User: This site on a YlxR domain-containing protein mixes greasy side chains with charges of both signs, largely on helices. How can a nanobody satisfy both kinds of chemistry?

Target: MRRETGAQGIWSNMEPVRTCVGCRARATRSSLLRVVAKEVIPEDGVPEGRALVVDESATLPGRGAWLHPSRECFHTAVTRRAFGRALRVEGVLDTTTLENRLNGTVNP

Starting nanobody: QVQLVESGGGSVQAGGSLRLSCAASGQTSNLKTFGWFRQAPGKEREGVAALSSFFEATYYADSVKGRFTVSLDNAKNTVYLQMNSLKPEDTALYYCAAVRGSVDDPLDAEYYRYWGQGTQVTVSA

Backbone model:
């Protein structure tokens, strides 16, 4: 049984909410980055590990993690190993692409 | 590939100072975490000092806090370890290490992919 509360017009216009893996706060999906793990395969075709990549349009298949685009939330997620748990991947994750994306974002 | 070459080791009396250098060459643009490790004969390798350039933070083992300083010269791709007030128990082979991006424990050797060959530091009583 589903229950609705509040004004229906407001509910029909609300954006989906997700939890930031860094600070654990809920926020609108548009305010968060979707991050996925991708296998790193050099030109010789032998996998070398996995990297975090930003899914800017939130369309890439697979398990994703959501993160505020801030150095603070990224730091918290790294130190708590939150990416590995949220993405269900083992081992060291190359954070370089995500770091470069965060450096391109001016902190408010 | 990445090459790391340490220099600056040597022999010094207790209380003295040394500065170790670690020059990085090759594909270095995404190396963001650097560490200094040491291994004395018969002991396991241990983290000494590390630096995260993304977080702009340094990390030190308790045994060296206040005596050692890690720093990075981005223009030269060179990491330094300034070691002051040296003690005989600081005697070890010192290694420079690096890895792409950021890690949750910069003093844990298992996170590092690239390693130098080591430079010997000997501190006499």

Model: It must cover nonpolar surface without leaving buried charges unpartnered. All structures and binding effects here are computed, not measured. Numbering runs sequentially along each chain, with no antibody scheme, and mutations are always in the binder.

User: Does R100K/Y111D change the hold on the target?

Model: Yes, the predicted hold weakens. In CDR3, R100 forms a salt bridge with target D94, while Y111 hydrogen-bonds to target R81 and touches V92. The variant has no reliable placement, and either mutation could be responsible.

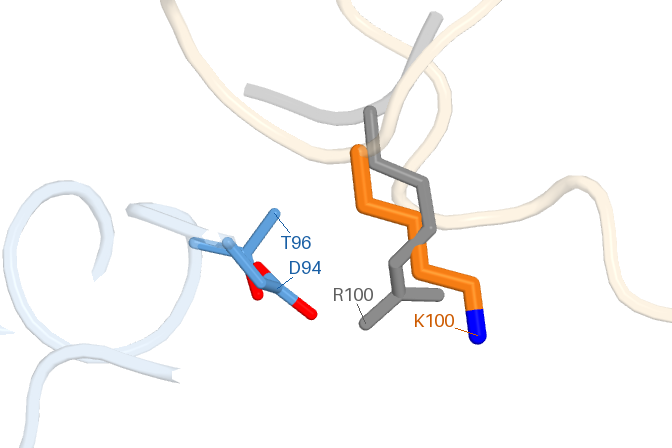
R100K near target D94 and T96, with the old side chain gray, the new one orange and target residues blue. Here and below, any dashes link polar atoms that lie close in one sampled model; the description keeps to bonds found in a majority of the models.

User: Should I prioritize S102R?

Model: No, predicted binding falls. CDR3's S102 lies against target F74 and hydrogen-bonds to T95 and E99. Arginine might seem to suit E99, but the pose becomes uncertain, perhaps for lack of room.

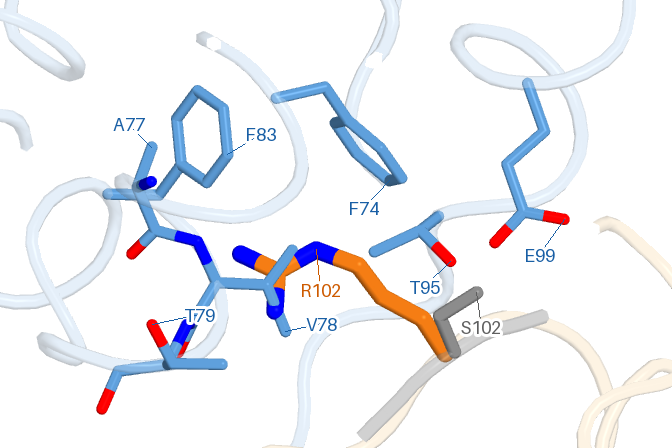
S102R amid target F74, V78, T95 and E99.

User: What is the expected effect of G101A/S102I?

Model: It is expected to diminish binding. G101 only grazes target T95, T96 and E99, and isoleucine replaces its neighbor's hydroxyl with branched bulk. No dependable pose emerges, and the effects can't be separated.

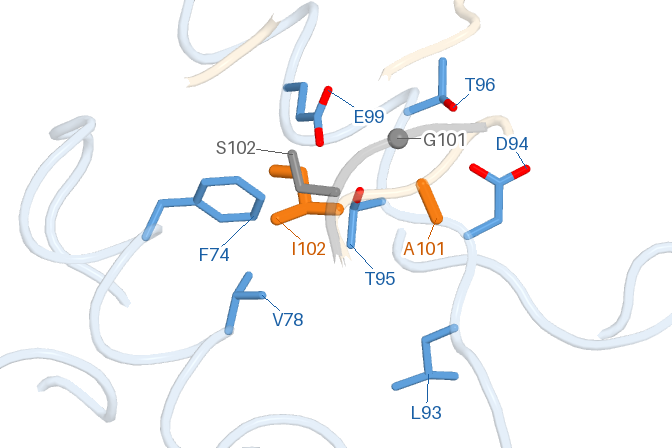
G101A/S102I beside target F74, T95, T96 and E99.

User: Does K32Q/F55Y hold on any differently?

Model: Yes, it is predicted to lose hold, with no settled pose. CDR1's K32 brushes target E99, and CDR2's F55 rests on target F74 and H75. Removing the charge or adding the hydroxyl could each cost something.

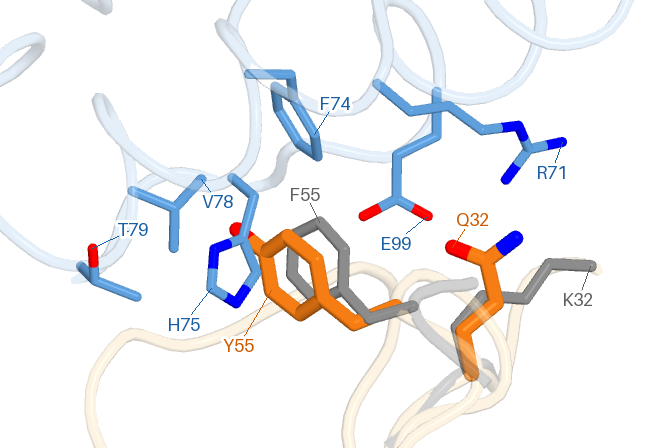
K32Q/F55Y near target F74, H75 and E99.

User: Is F55K/S102Q worth prioritizing?

Model: No, modelled binding drops. Both original residues touch target F74, and both replacements are long and polar, plausibly a poor match for that ring. Without a trustworthy pose, neither can be singled out.

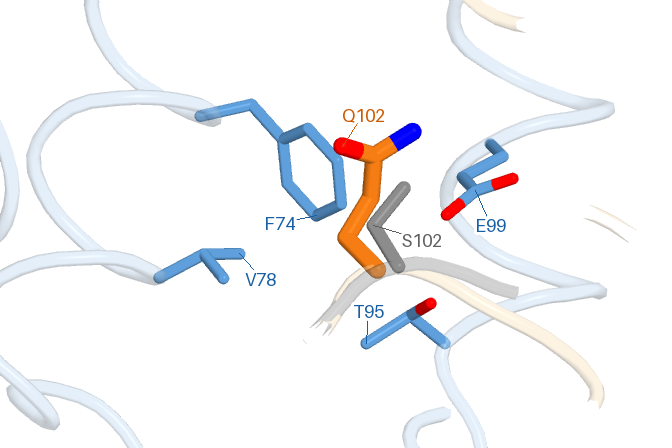
S102Q beside target F74, V78, T95 and E99.

User: What should I expect from R100L/G101A?

Model: Weaker predicted binding and an uncertain pose. Leucine cannot keep the salt bridge to target D94, and alanine restricts a backbone that glycine leaves flexible. Either may matter.

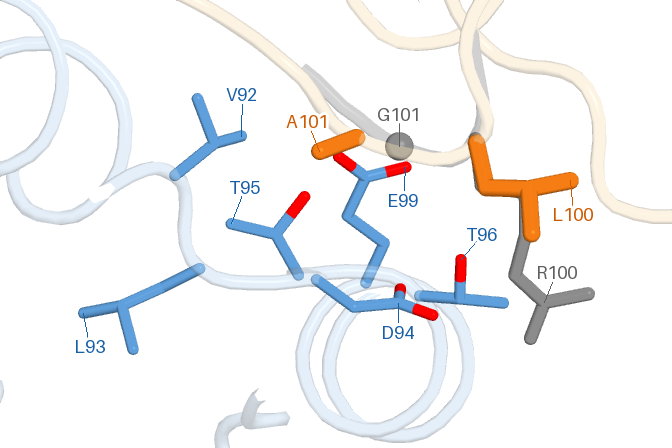
R100L/G101A near target D94, T95, T96 and E99.

User: Does F54Q alter the hold?

Model: Yes, the computed hold loosens. CDR2's F54 nestles among target R71, F74, E99, L102 and N103, with a backbone hydrogen bond to R71. Glutamine yields no convincing pose, probably because it cannot replace that broad nonpolar surface.

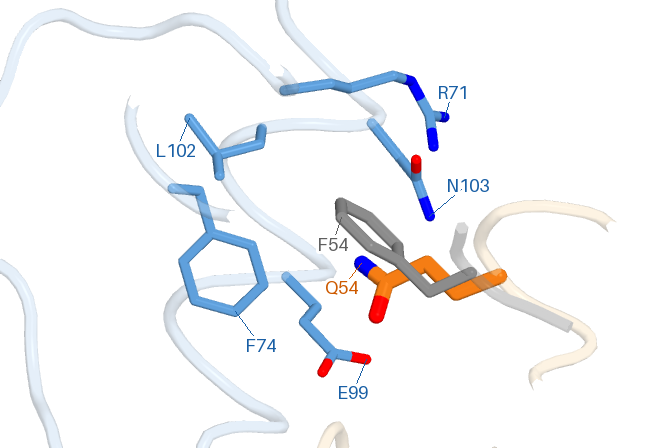
F54Q among target R71, F74, E99, L102 and N103.

User: Should I prioritize F54L?

Model: No, predicted binding falls, and the pose is unreliable. Leucine keeps the greasiness, so the hollow by target F74 and L102 seems to need the ring's size or flatness too.

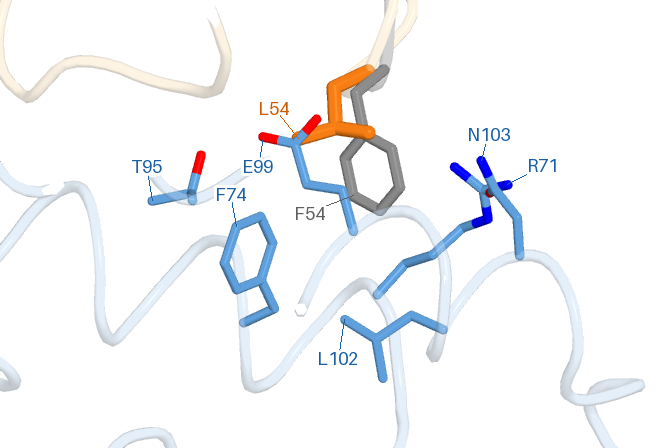
F54L among target R71, F74, E99 and L102.

User: What is the expected effect of N30Q?

Model: It is expected to enhance binding, and it becomes the working design. This CDR1 residue touches target T96 before and after. The longer amide may fit more comfortably, but the contacts don't explain the gain.

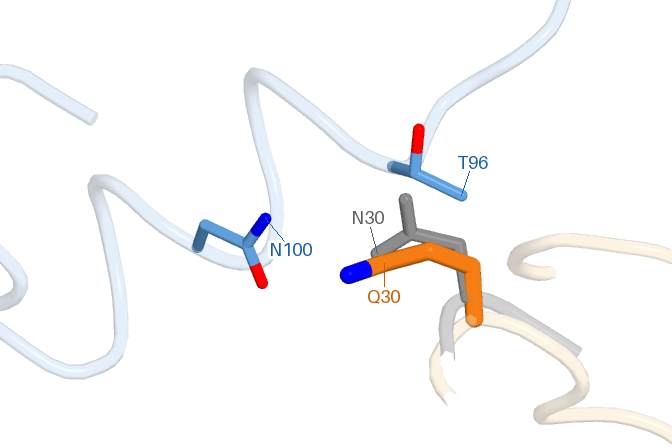
N30Q near target T96 and N100.

User: If we swap in Q30S, does the hold change?

Model: Yes, the predicted hold weakens sharply, so Q30 stays. Glutamine reaches target T96, whereas serine gives no firm pose. With asparagine falling between them, reach may be what counts.

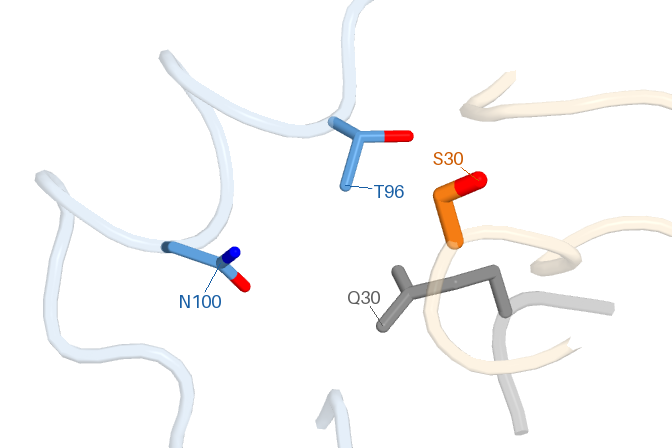
Q30S near target T96 and N100.

User: Should F54N be a priority?

Model: No, predicted binding falls steeply and the placement is doubtful. Asparagine is small and polar, so it probably leaves the space against target F74 and L102 poorly filled.

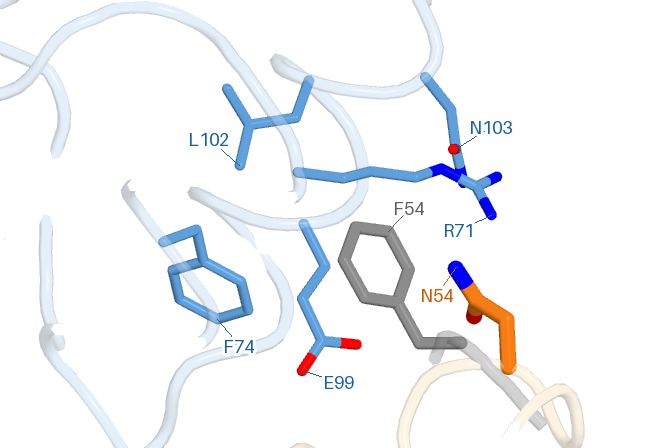
F54N among target R71, F74, L102 and N103.

User: What effect is expected from G101F?

Model: A large loss of predicted binding, with no credible pose. Glycine skims target T95, T96 and E99. Its light contact may reflect a close backbone approach with no room for a ring.

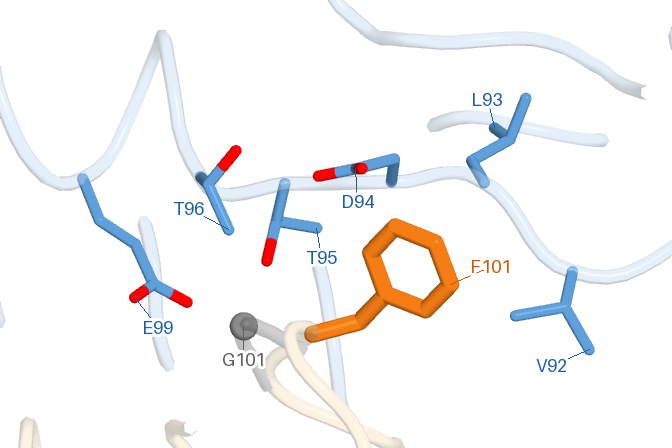
G101F beside target D94, T95, T96 and E99.

User: Does Y59T hold on differently?

Model: Yes, it is predicted to lose hold. CDR2's Y59 makes only glancing contact with target H75, yet threonine leaves the pose unresolved. So slight a contact doesn't explain the loss.

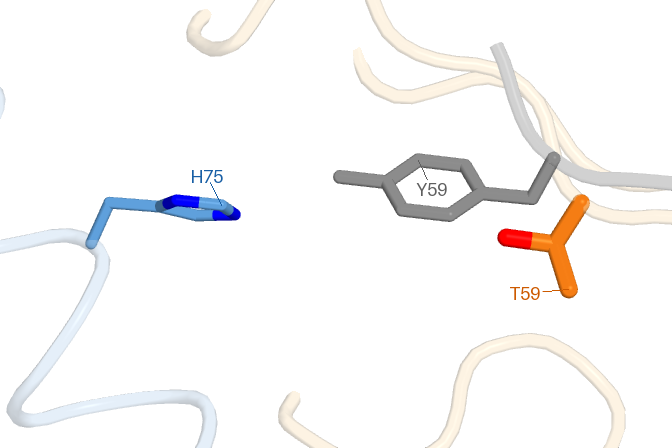
Y59T near target H75.

User: Should I prioritize K32R?

Model: Yes, predicted binding rises greatly, and the working design now carries N30Q/K32R. Where lysine just brushed target E99, arginine lies against it, forms a salt bridge and hydrogen-bonds to target N100. Its broad guanidinium group can serve several partners at once. That apparently outweighs the loss of F54's contact with target N103 and R100's with target T96.

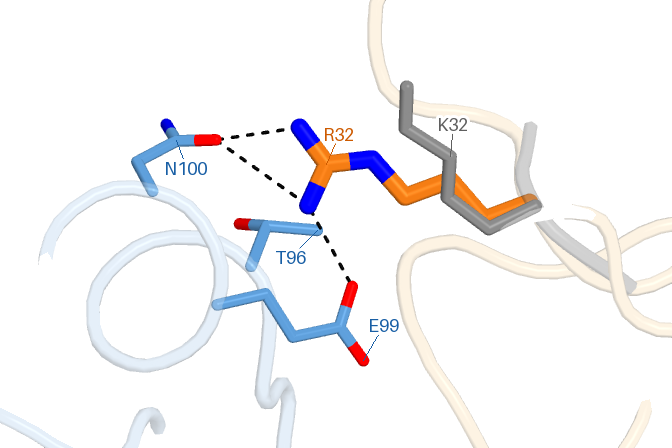
K32R beside target T96, E99 and N100.

User: What is the expected effect of D104Y/R113E?

Model: Essentially none is expected, so the working design stands. In CDR3, tyrosine keeps D104's contacts with target T79 and R81 but gives up V78 and the R81 salt bridge. R113 touches target P47, while glutamate finds no lasting partner. Elsewhere, R100 regains target T96 and S102 leaves target F74. These changes may offset each other or simply matter little.

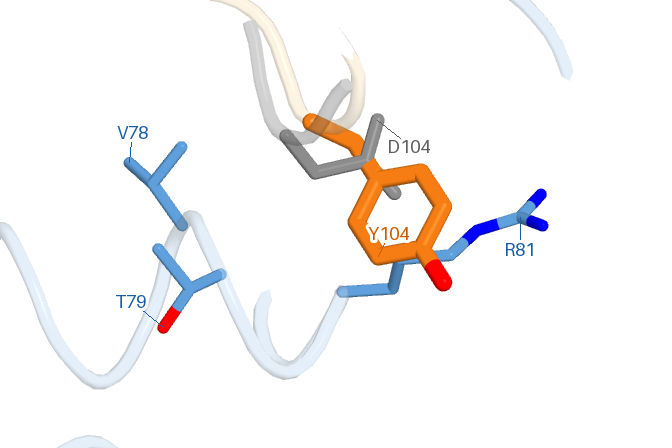
D104Y near target V78, T79 and R81.

User: Does A57I/Y111L change the hold?

Model: Yes, it is predicted to hold on better, and both mutations join the working design. In CDR2, isoleucine reaches target H75, where alanine had no stable contact. Leucine keeps tyrosine's nonpolar contact with target V92. F54 recovers target N103, while S102 and D104 slip away from target F74 and V78, respectively. The added packing may help, but neither mutation can take sole credit.

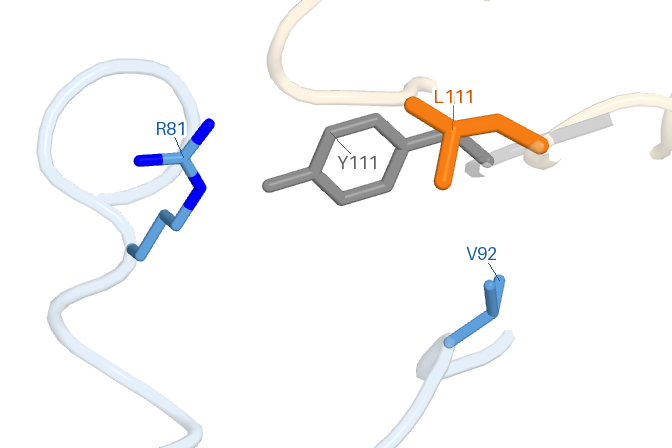
Y111L near target R81 and V92.

User: Should I prioritize I57Y/D104I?

Model: No, predicted binding falls. Tyrosine still meets target H75, and isoleucine still meets target T79 and R81, but the R81 salt bridge disappears. R100 also trades its packing against target D94 for V46, and Y114 gains a hydrogen bond to target G45's backbone. The lost bridge may contribute, though D104Y/R113E gives it up without a net cost.

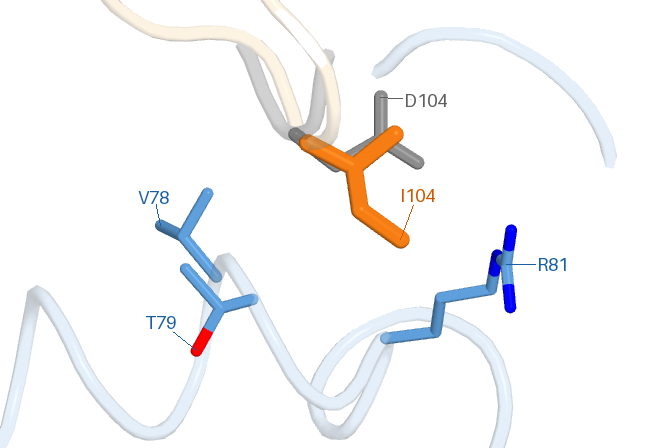
D104I near target V78, T79 and R81.

User: What is the expected effect of F54L in the current working design?

Model: It is expected to diminish binding severely. F54 still fills the hollow lined by target R71, F74, E99, L102 and N103, and leucine again gives no dependable pose. The gains elsewhere apparently cannot compensate for the ring.

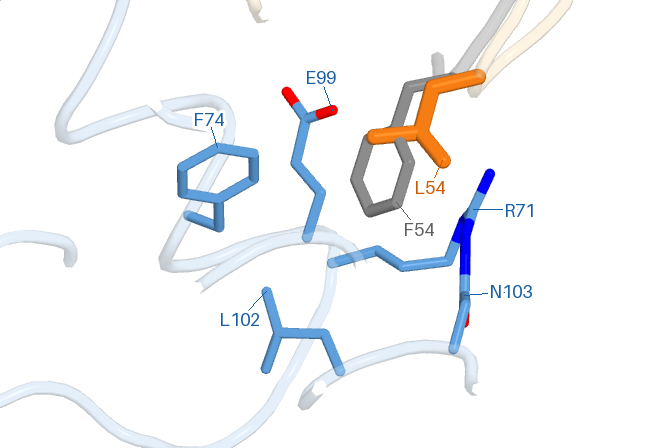
F54L among target R71, F74, E99, L102 and N103.

User: Which design is best overall?

Model: The one carrying N30Q/K32R/A57I/Y111L. It is predicted to bind far better than the start, and its interface is modelled with confidence.

Final nanobody: QVQLVESGGGSVQAGGSLRLSCAASGQTSQLRTFGWFRQAPGKEREGVAALSSFFEITYYADSVKGRFTVSLDNAKNTVYLQMNSLKPEDTALYYCAAVRGSVDDPLDAELYRYWGQGTQVTVSA

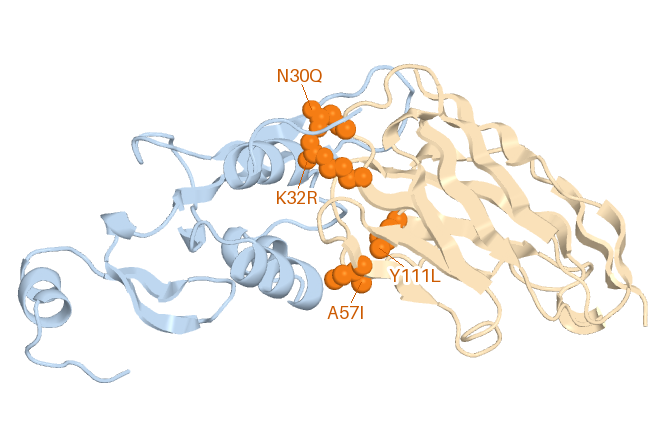
The whole final complex, with the target pale blue, the binder pale orange and side chains that differ from the start as orange spheres.

User: What does this target want from a binder?

Model: The predictions favor an aromatic anchor with well-placed polar partners nearby. Binder F54 fills the hollow by target F74 and L102, R32 engages target E99 and N100, and Q30 reaches target T96. They also favor small residues at binder positions 101 and 102, where serine hydrogen-bonds to target T95 and E99.

With less certainty, since these positions change only in pairs, they favor nonpolar F55 and I57 against target H75, L111 against target V92, and R100 opposite target D94. Binder D104 pairs with target R81, though that bridge and binder R113 appear more negotiable.

They argue against smaller or polar replacements for binder F54, bulk at 101 or 102, serine at 30, and threonine in place of Y59.